Mutating a nanobody against an archaeal Lrp/AsnC family regulator

The target was an archaeal transcriptional regulator of the Lrp/AsnC family.

Target sequence: MVDKKSAEIDRSDIEEAMKSYYQDEPVKALIGLKVDTKYTDEIAKAVSLYENIVDVYLVTGDMDLLLKGYFENFKVLKDFLVKEVPKITGVKETKTMQVVTTFKEDGKVIDI

Starting nanobody, numbered sequentially: QVQLQESGGGLVQAGESLRLSCAASGGTEYIQTMGWFRQAPGKEREFVASIDRSGSTLYAMDFVKGRFTISRDNSKNTLYLQMNSLKPEDTAVYYCAAGLPARASGEESKYRYWGQGTQVTVSS

Folding the sequences together gives this model.
């Protein structure tokens, strides 16, 4: 039942599905910001205005602020990091950790 | 993938009440805001109400204010719409929607996930 034309159609469908999956898969990310300390409060307020950012923390360690955000796809995350964050005075560095699996959040076990 | 399933629709007489439910499953941590939209026959889908994880709400102007109440149970990943004092103009397919942005919104583009809809019919 399988012929060459059928196999080519199946391969094209698989390629299109993978492209759509990668481009359209939602992204959960933790974003560390290293900031100039004179601007910490202003930066925290600025990033809090973005609808993609659901949590903002002042932290100890290598970074100063830690953000949690949900992005419609990787392009939206990239645009936030490349287009929006640079508009904010005082951000020195960013480090982005895409969340692969959430095991527990807000006191609730999720995918164990 | 996130899946949304509406229930609670049906045929009622004007003045009566209905409570719609929407159960979310699969990948629900990506759901930050949820909302209800409706579509009457031959018309464009329109916003009804939205609620974020904190319980902050947004309602469509005027024609639903005071009669409809949106709520959610984050522990059960379930969205509700209490519809009181129903009128024939409320007749529509009601759709549950869910999105990634943290703030309640009336814009359809903010909602990535959609249910199949549940029919509400209000006769006079």
């Amino acid at each position: 039942m399988v012929d060459k034309k059928s196999a080519e159609i199946d391969r094209s469908d698989i390629e299109e599905a993978m492209k759509s999956y990668y481009q359209d898969e939602p992204v959960k990310a933790l974003i560390g910001l290293k900031v100039d300390t004179k601007y910490t409060d202003e930066i925290a307020k600025a990033v809090s205005l973005y609808e993609n950012i659901v949590d903002v923390y002042l932290v100890t360690g290598d970074m100063d602020l830690l953000l949690k955000g949900y992005f419609e796809n990787f392009k939206v995350l990239k645009d936030f990091l490349v287009k929006e964050v640079p508009k904010i005075t005082g951000v020195k560095e960013t480090k982005t950790m895409q969340v692969v699996t959430t095991f527990k959040e807000d006191g609730k076990v999720i995918d164990i | 993938q996130v899946q949304l399933q509406e229930s609670g629709g049906g045929l009622v007489q004007a003045g009566e009440s209905l409570r719609l439910s929407c159960a979310a499953s699969g990948g629900t941590e990506y759901i930050q805001t949820m909302g209800w939209f409706r579509q009457a026959p031959g018309k464009e889908r329109e916003f009804v109400a939205s609620i974020d994880r904190s319980g902050s709400t947004l309602y469509a102007m005027d024609f639903v204010k005071g009669r409809f109440t949106i709520s959610r149970d984050n522990s059960k990943n379930t969205l509700y719409l209490q519809m009181n004092s129903l009128k024939p103009e409320d007749t529509a397919v009601y759709y549950c929607a869910a999105g990634l942005p943290a703030r309640a919104s009336g814009e359809e583009s903010k909602y990535r996930y959609w249910g199949q809809g549940t029919q509400v019919t209000v006769s006079s």

All structures and outcomes described here were predicted by computer, and none was measured in an experiment.

Round 1 combined Y30G/R112L. The nanobody's Tyr30, in CDR1, lay against target Pro26, Lys28 and Tyr70, while its Arg112, in CDR3, touched target Pro26 and formed salt bridges and hydrogen bonds with Asp24 and Glu72. Predicted binding was reduced, and the variant could not be placed reliably on the target. Losing either the ring or the positive charge could have been responsible. The starting nanobody remained the template, the best design so far and the basis for further mutations.

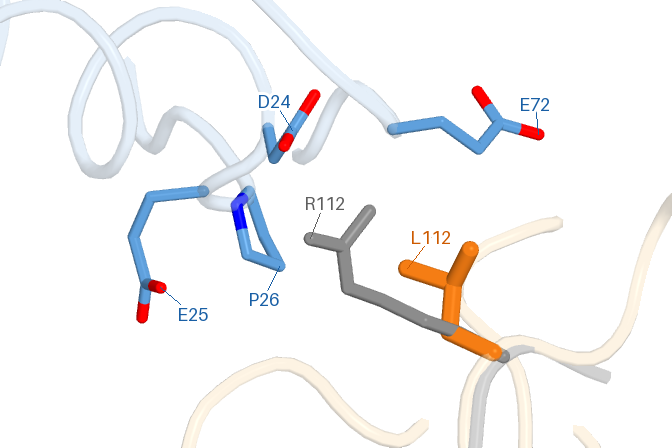
R112L near target Asp24, Glu25, Pro26 and Glu72, with the old side chain in gray, the new one in orange and target residues in blue. Throughout, dashed lines are the polar contacts of just the one model drawn; only those that persist from model to model count as bonds in the text.

Round 2 tried Y30N/K110H, replacing the same tyrosine along with CDR3 Lys110, which formed a salt bridge with target Glu51. The predicted effect was negative, with no dependable binding geometry. Asparagine lacks a broad packing face and histidine is mostly uncharged at neutral pH, so both may have contributed.

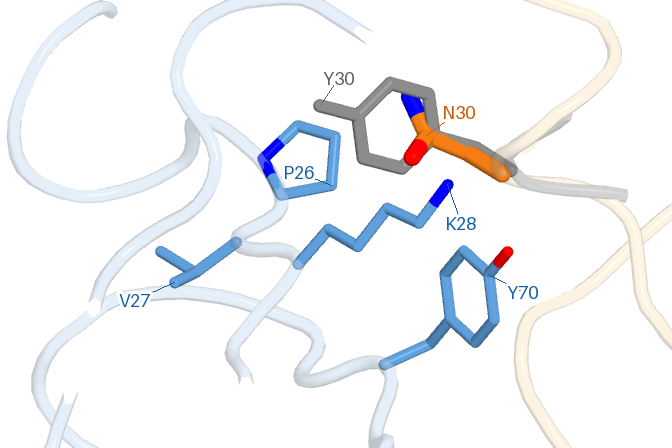
Y30N, overlaid on the template's pose, with target Pro26, Val27, Lys28 and Tyr70.

In round 3, E29D shortened a CDR1 residue that had a backbone hydrogen bond to target Tyr70. This was predicted to weaken binding and left the nanobody's placement uncertain. The charge was preserved, so reach or loop shape may have mattered, but the backbone contact alone did not explain the result.

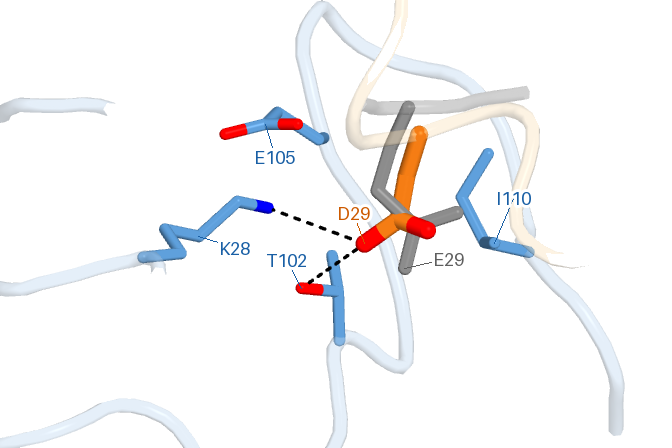
E29D with target Lys28, Thr102, Glu105 and Ile110.

Round 4 introduced Y113L in CDR3, where Tyr113 only grazed target Pro26. Predicted binding fell, and no reliable complex emerged. So marginal a contact hardly accounted for the loss; the tyrosine may instead have supported the nanobody's own loop.

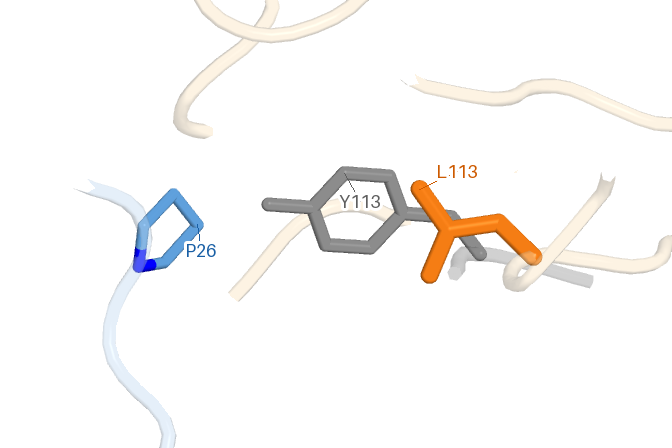
Y113L beside target Pro26.

Round 5 put a positive charge at the same peripheral site with Y113K. The predicted effect was again negative, and the new contacts could not be assigned. That neither a hydrophobic nor a charged replacement served suggested a structural role for the tyrosine.

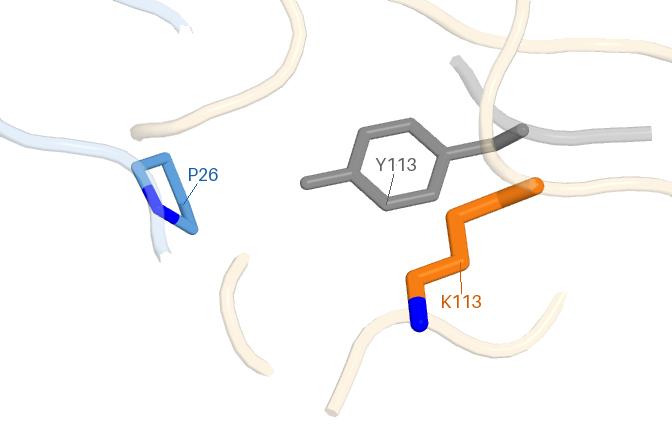
Y113K beside target Pro26.

In round 6, K110Y replaced the lysine that paired with target Glu51. The mutation was predicted to weaken binding, and the docking became uncertain. Tyrosine can donate a hydrogen bond but cannot form a salt bridge, so the missing charge was a plausible cause, consistent with round 2.

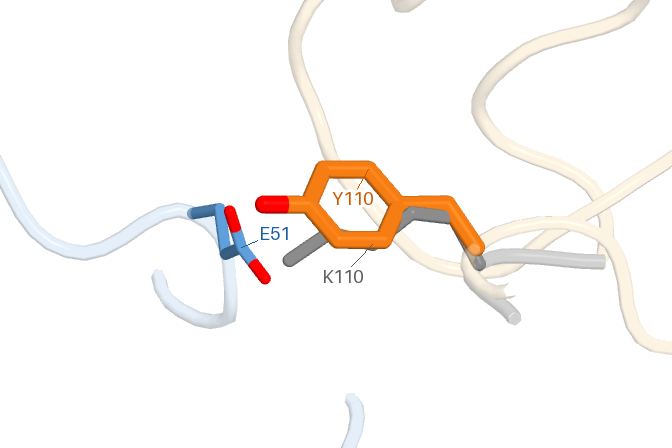
K110Y beside target Glu51.

Round 7 tested Y30F, removing only the hydroxyl from the ring that rested on target Pro26, Lys28 and Tyr70. Predicted binding was essentially unchanged, and the template kept its tyrosine. Phe30 retained those contacts and also touched target Val27, suggesting that the ring did the useful work.

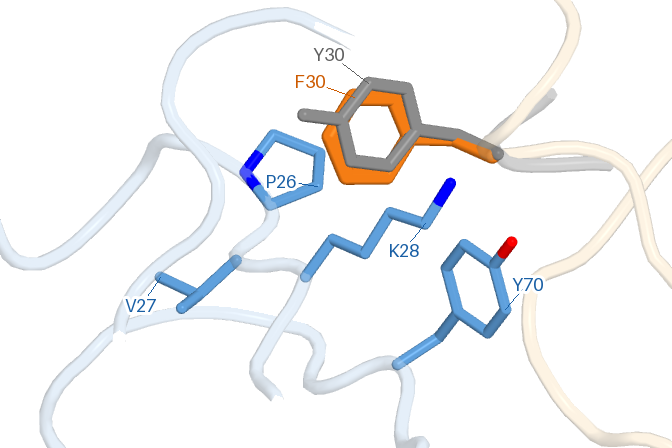
Y30F with target Pro26, Val27, Lys28 and Tyr70.

Round 8 offered that same target patch a branched aliphatic side chain through Y30L. Predicted binding was reduced, without a trustworthy arrangement of the two proteins. Hydrophobicity alone was apparently insufficient. A flat aromatic face suits packing against proline and tyrosine rings, which fitted the results for every replacement of Tyr30.

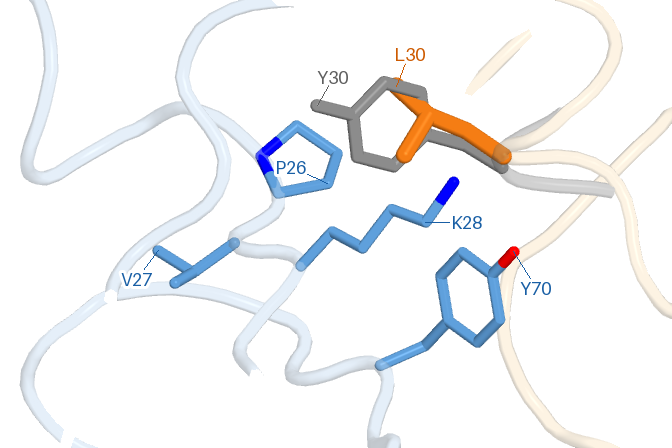
Y30L with target Pro26, Val27, Lys28 and Tyr70.

In round 9, L100Y enlarged a CDR3 leucine nestled against target Pro26, Tyr70, Phe71 and Glu72. The predicted effect was negative. No clear binding mode was found, perhaps because the longer, rigid ring could not fit the space that leucine occupied.

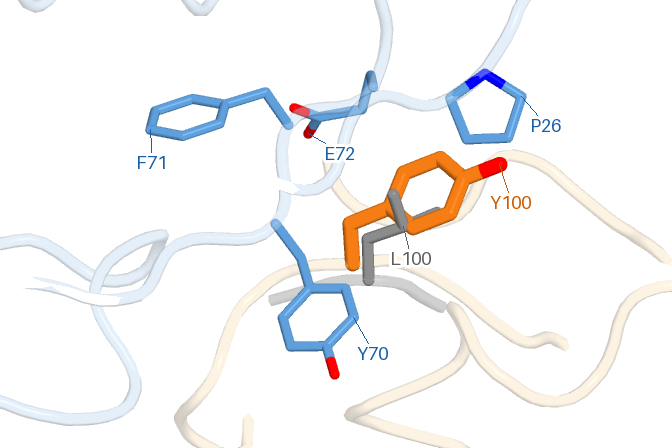
L100Y with target Pro26, Tyr70, Phe71 and Glu72.

Round 10 moved one residue along CDR3 with P101H, where the proline lay against target Glu51. Predicted binding improved, and this variant became the template. His101 still leaned on target Glu51, while the nanobody's Leu100 lost contact with target Phe71. These contacts did not explain the gain, although a polar ring may have suited the glutamate, or removing proline may have relaxed the loop.

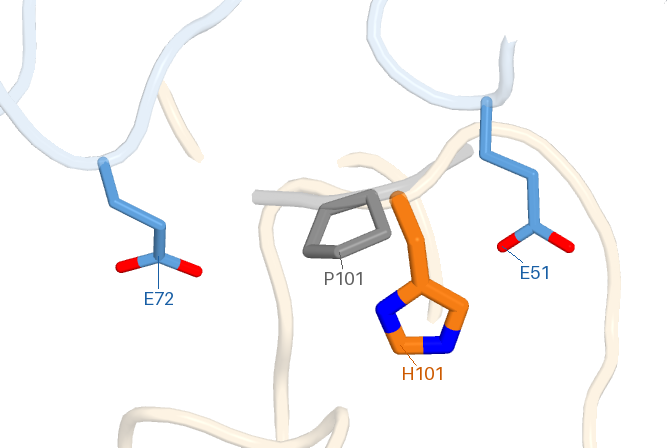
P101H with target Glu51 and Glu72.

Round 11 paired L100V/A102Y in CDR3. Leu100 now touched target Pro26, Tyr70 and Glu72, while Ala102 sat against target Glu51 and Val54 and shared a main-chain hydrogen bond with Glu51. Together the mutations were predicted to weaken binding. Val100 reached only target Glu72, and Tyr102 kept the packing but lost the hydrogen bond. Elsewhere, nanobody Arg103 gained contact with target Glu51, but Gln32 parted from target Val54, and Glu29 and framework Asn74 lost backbone hydrogen bonds to target Tyr70 and Lys108, respectively. Valine may have been too short, tyrosine too bulky, or both.

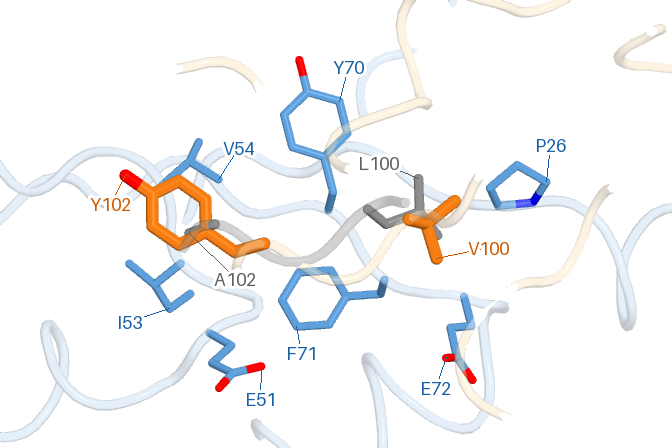
L100V/A102Y with target Pro26, Glu51, Ile53, Val54, Tyr70, Phe71 and Glu72.

In round 12, A104P changed a CDR3 alanine that had no persistent contact with the target. The predicted effect was neutral, and the mutation was not kept. Proline made no lasting contact either, and the loop seemed to tolerate its restricted backbone.

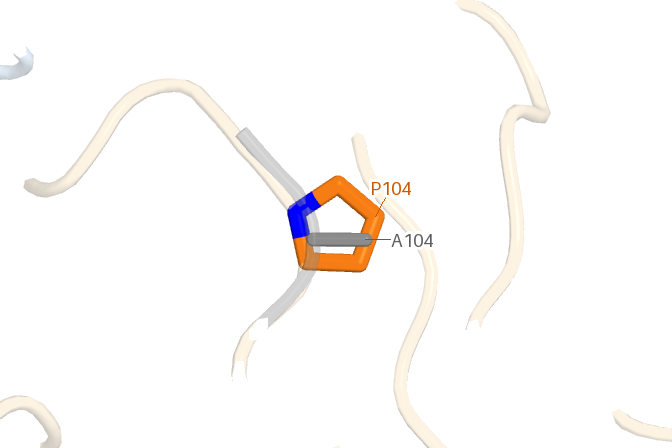
A104P, with no target residue near enough to show.

Round 13 applied Q32V to a CDR1 glutamine lying against target Val54 and Tyr70. It was predicted to strengthen binding and joined P101H in the template. Val32 touched only target Tyr70, while Arg53 in the nanobody's CDR2 gained a hydrogen bond to that tyrosine, despite approaching the like charge of target Lys68. A compact nonpolar side chain may have suited the aromatic surface and left room for the arginine.

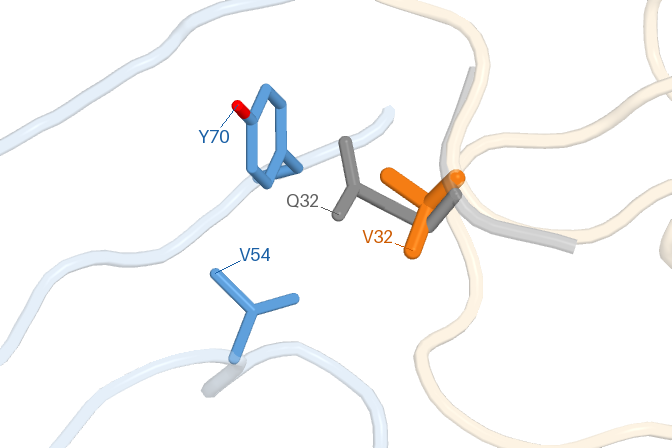
Q32V with target Val54 and Tyr70.

Round 14 tested E29A/A102N. In this template, Glu29 formed a salt bridge with target Lys28 and a hydrogen bond with target Thr102, and Ala102 retained its packing and main-chain bond with target Glu51. Predicted binding dropped sharply, leaving no credible geometry for the complex. Alanine could not replace the carboxylate, and asparagine may have disturbed the backbone pairing, but their effects could not be separated.

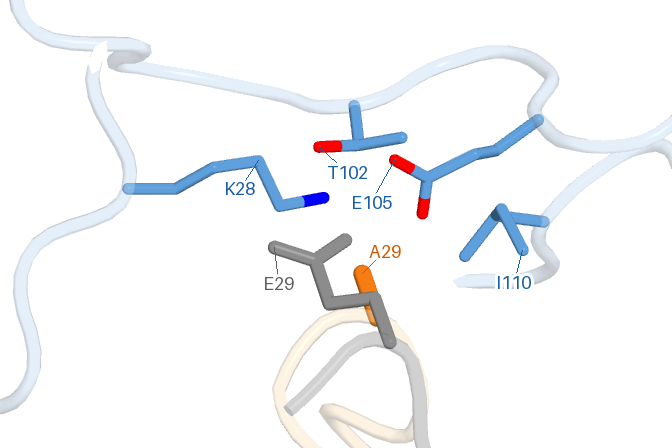
E29A with target Lys28, Thr102, Glu105 and Ile110.

In round 15, A102G/K110T altered two CDR3 residues that held target Glu51, one by its main chain and the other by its charge. The predicted effect was strongly negative, and the nanobody's position was unresolved. Glycine may have loosened the loop while threonine removed the salt bridge, though neither could be blamed individually.

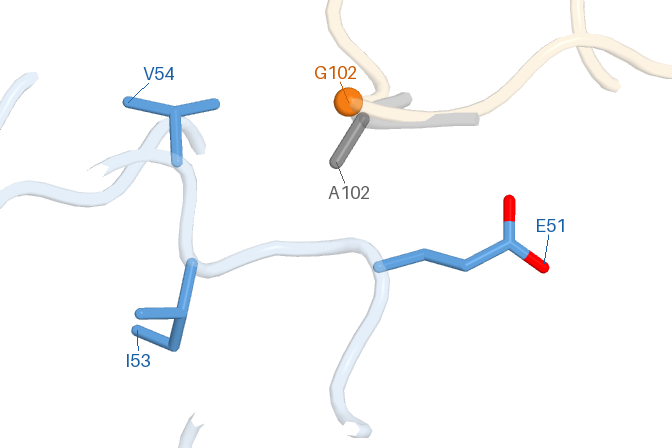
A102G, overlaid on the template's pose, with target Glu51, Ile53 and Val54.

Round 16 repeated A104P on the template that now carried Val32, where Ala104 still had no stable target partner. Predicted binding stayed about the same, so the template did too. Once more, the proline did not engage the target consistently.

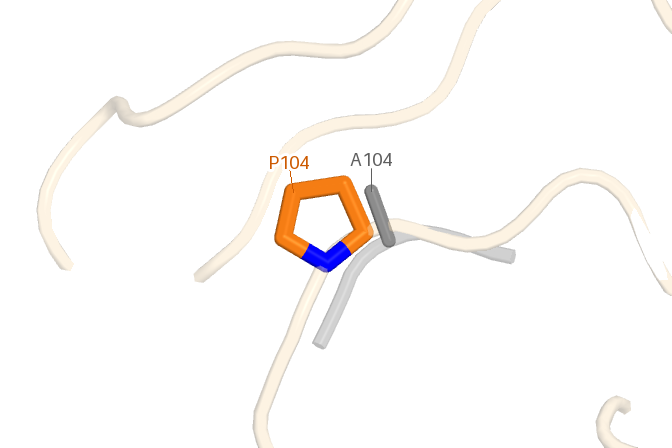
A104P in CDR3, with no target residue within drawing range.

Round 17 combined R103F/A104P. In CDR3, Arg103 touched target Leu49 and hydrogen-bonded to the backbone of Ser48 and Leu49, while nanobody Ala104 lacked a regular partner. The predicted effect was positive, and both mutations entered the template. Phe103 gave up the hydrogen bonds but spread across target Leu49, Tyr50 and Glu51, whereas Pro104 stayed uninvolved. Since A104P alone had been neutral on the same template, the ring's broader packing was the likely source of the gain, though proline may have assisted it.

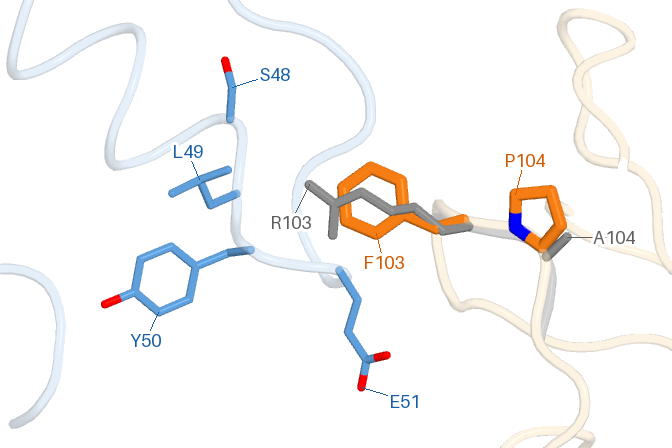
R103F/A104P with target Ser48, Leu49, Tyr50 and Glu51.

In round 18, R53F replaced the CDR2 arginine that lay against target Tyr70, hydrogen-bonded to it and sat near target Lys68. Predicted binding was greatly reduced, and the variant found no convincing placement. Any relief of charge repulsion was apparently outweighed by the lost hydrogen bond or a poorly fitting ring.

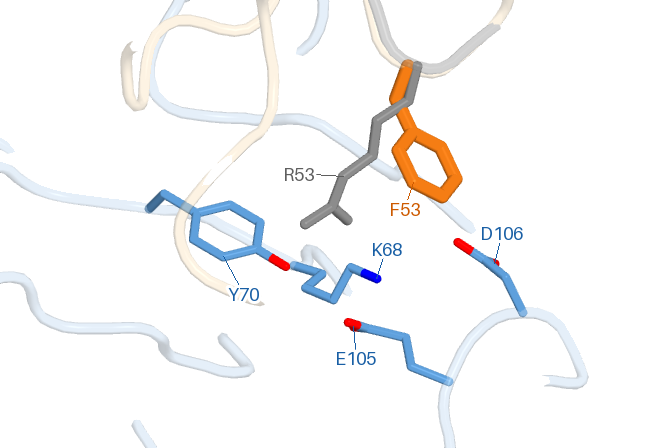
R53F, overlaid on the template's pose, with target Lys68, Tyr70, Glu105 and Asp106.

Round 19 tried R112Y. Arg112 still rested on target Asp24 and Pro26, formed salt bridges with Asp24 and Glu72, and hydrogen-bonded to the backbone of both acids. The mutation was predicted to weaken binding severely. Tyr112 merely lay against target Glu72, with the polar interactions gone. This acidic site probably needed arginine's charge and multiple hydrogen-bond donors, which leucine had also lacked in round 1.

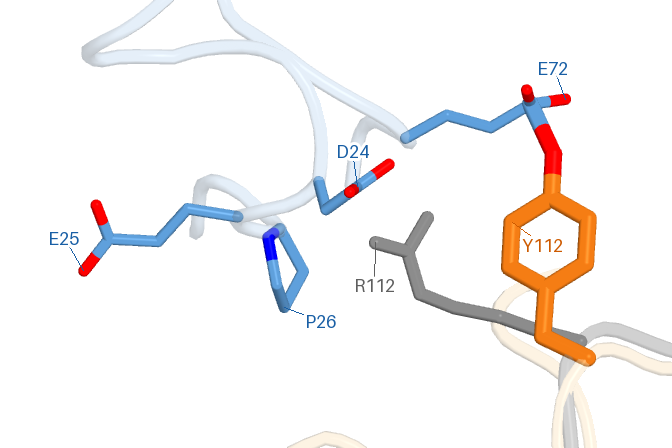
R112Y with target Asp24, Glu25, Pro26 and Glu72.

The best design was the template from round 17, carrying Q32V/P101H/R103F/A104P. Its predicted binding was greatly improved over the starting nanobody, with moderate confidence in the modelled interface.

Final sequence: QVQLQESGGGLVQAGESLRLSCAASGGTEYIVTMGWFRQAPGKEREFVASIDRSGSTLYAMDFVKGRFTISRDNSKNTLYLQMNSLKPEDTAVYYCAAGLHAFPSGEESKYRYWGQGTQVTVSS

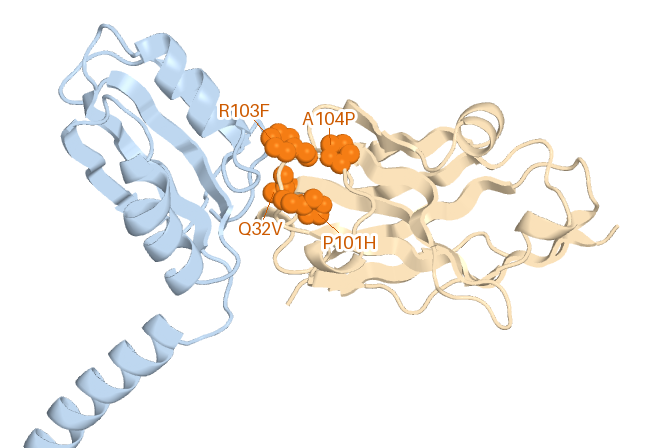
The whole final complex, with the target in pale blue, the nanobody in pale orange and the side chains of Q32V/P101H/R103F/A104P as orange spheres.

Overall, the predictions favored a binder that covered target Pro26 and Tyr70 with well-fitted side chains: an aromatic ring at position 30, a compact valine at 32 and leucine at 100, with Arg53 adding a hydrogen bond to the target tyrosine. Around target Glu51, they favored histidine at 101, alanine at 102 with its main-chain hydrogen bond, and phenylalanine at 103 extending over target Leu49 and Tyr50. Position 104 accepted either alanine or proline.

The predictions also favored complementary charges, pairing binder Arg112 with target Asp24 and Glu72, binder Lys110 with target Glu51, and binder Glu29 with target Lys28. Framework Asn74 and Asn77 added hydrogen bonds to target Lys108 but were never varied. The changes to avoid were removing those charges, shortening Glu29, giving up the rings at 30 or 113, and putting an aromatic residue at 53 or 100. Replacing Ala102 also looked unfavorable, although it was only tried alongside other mutations.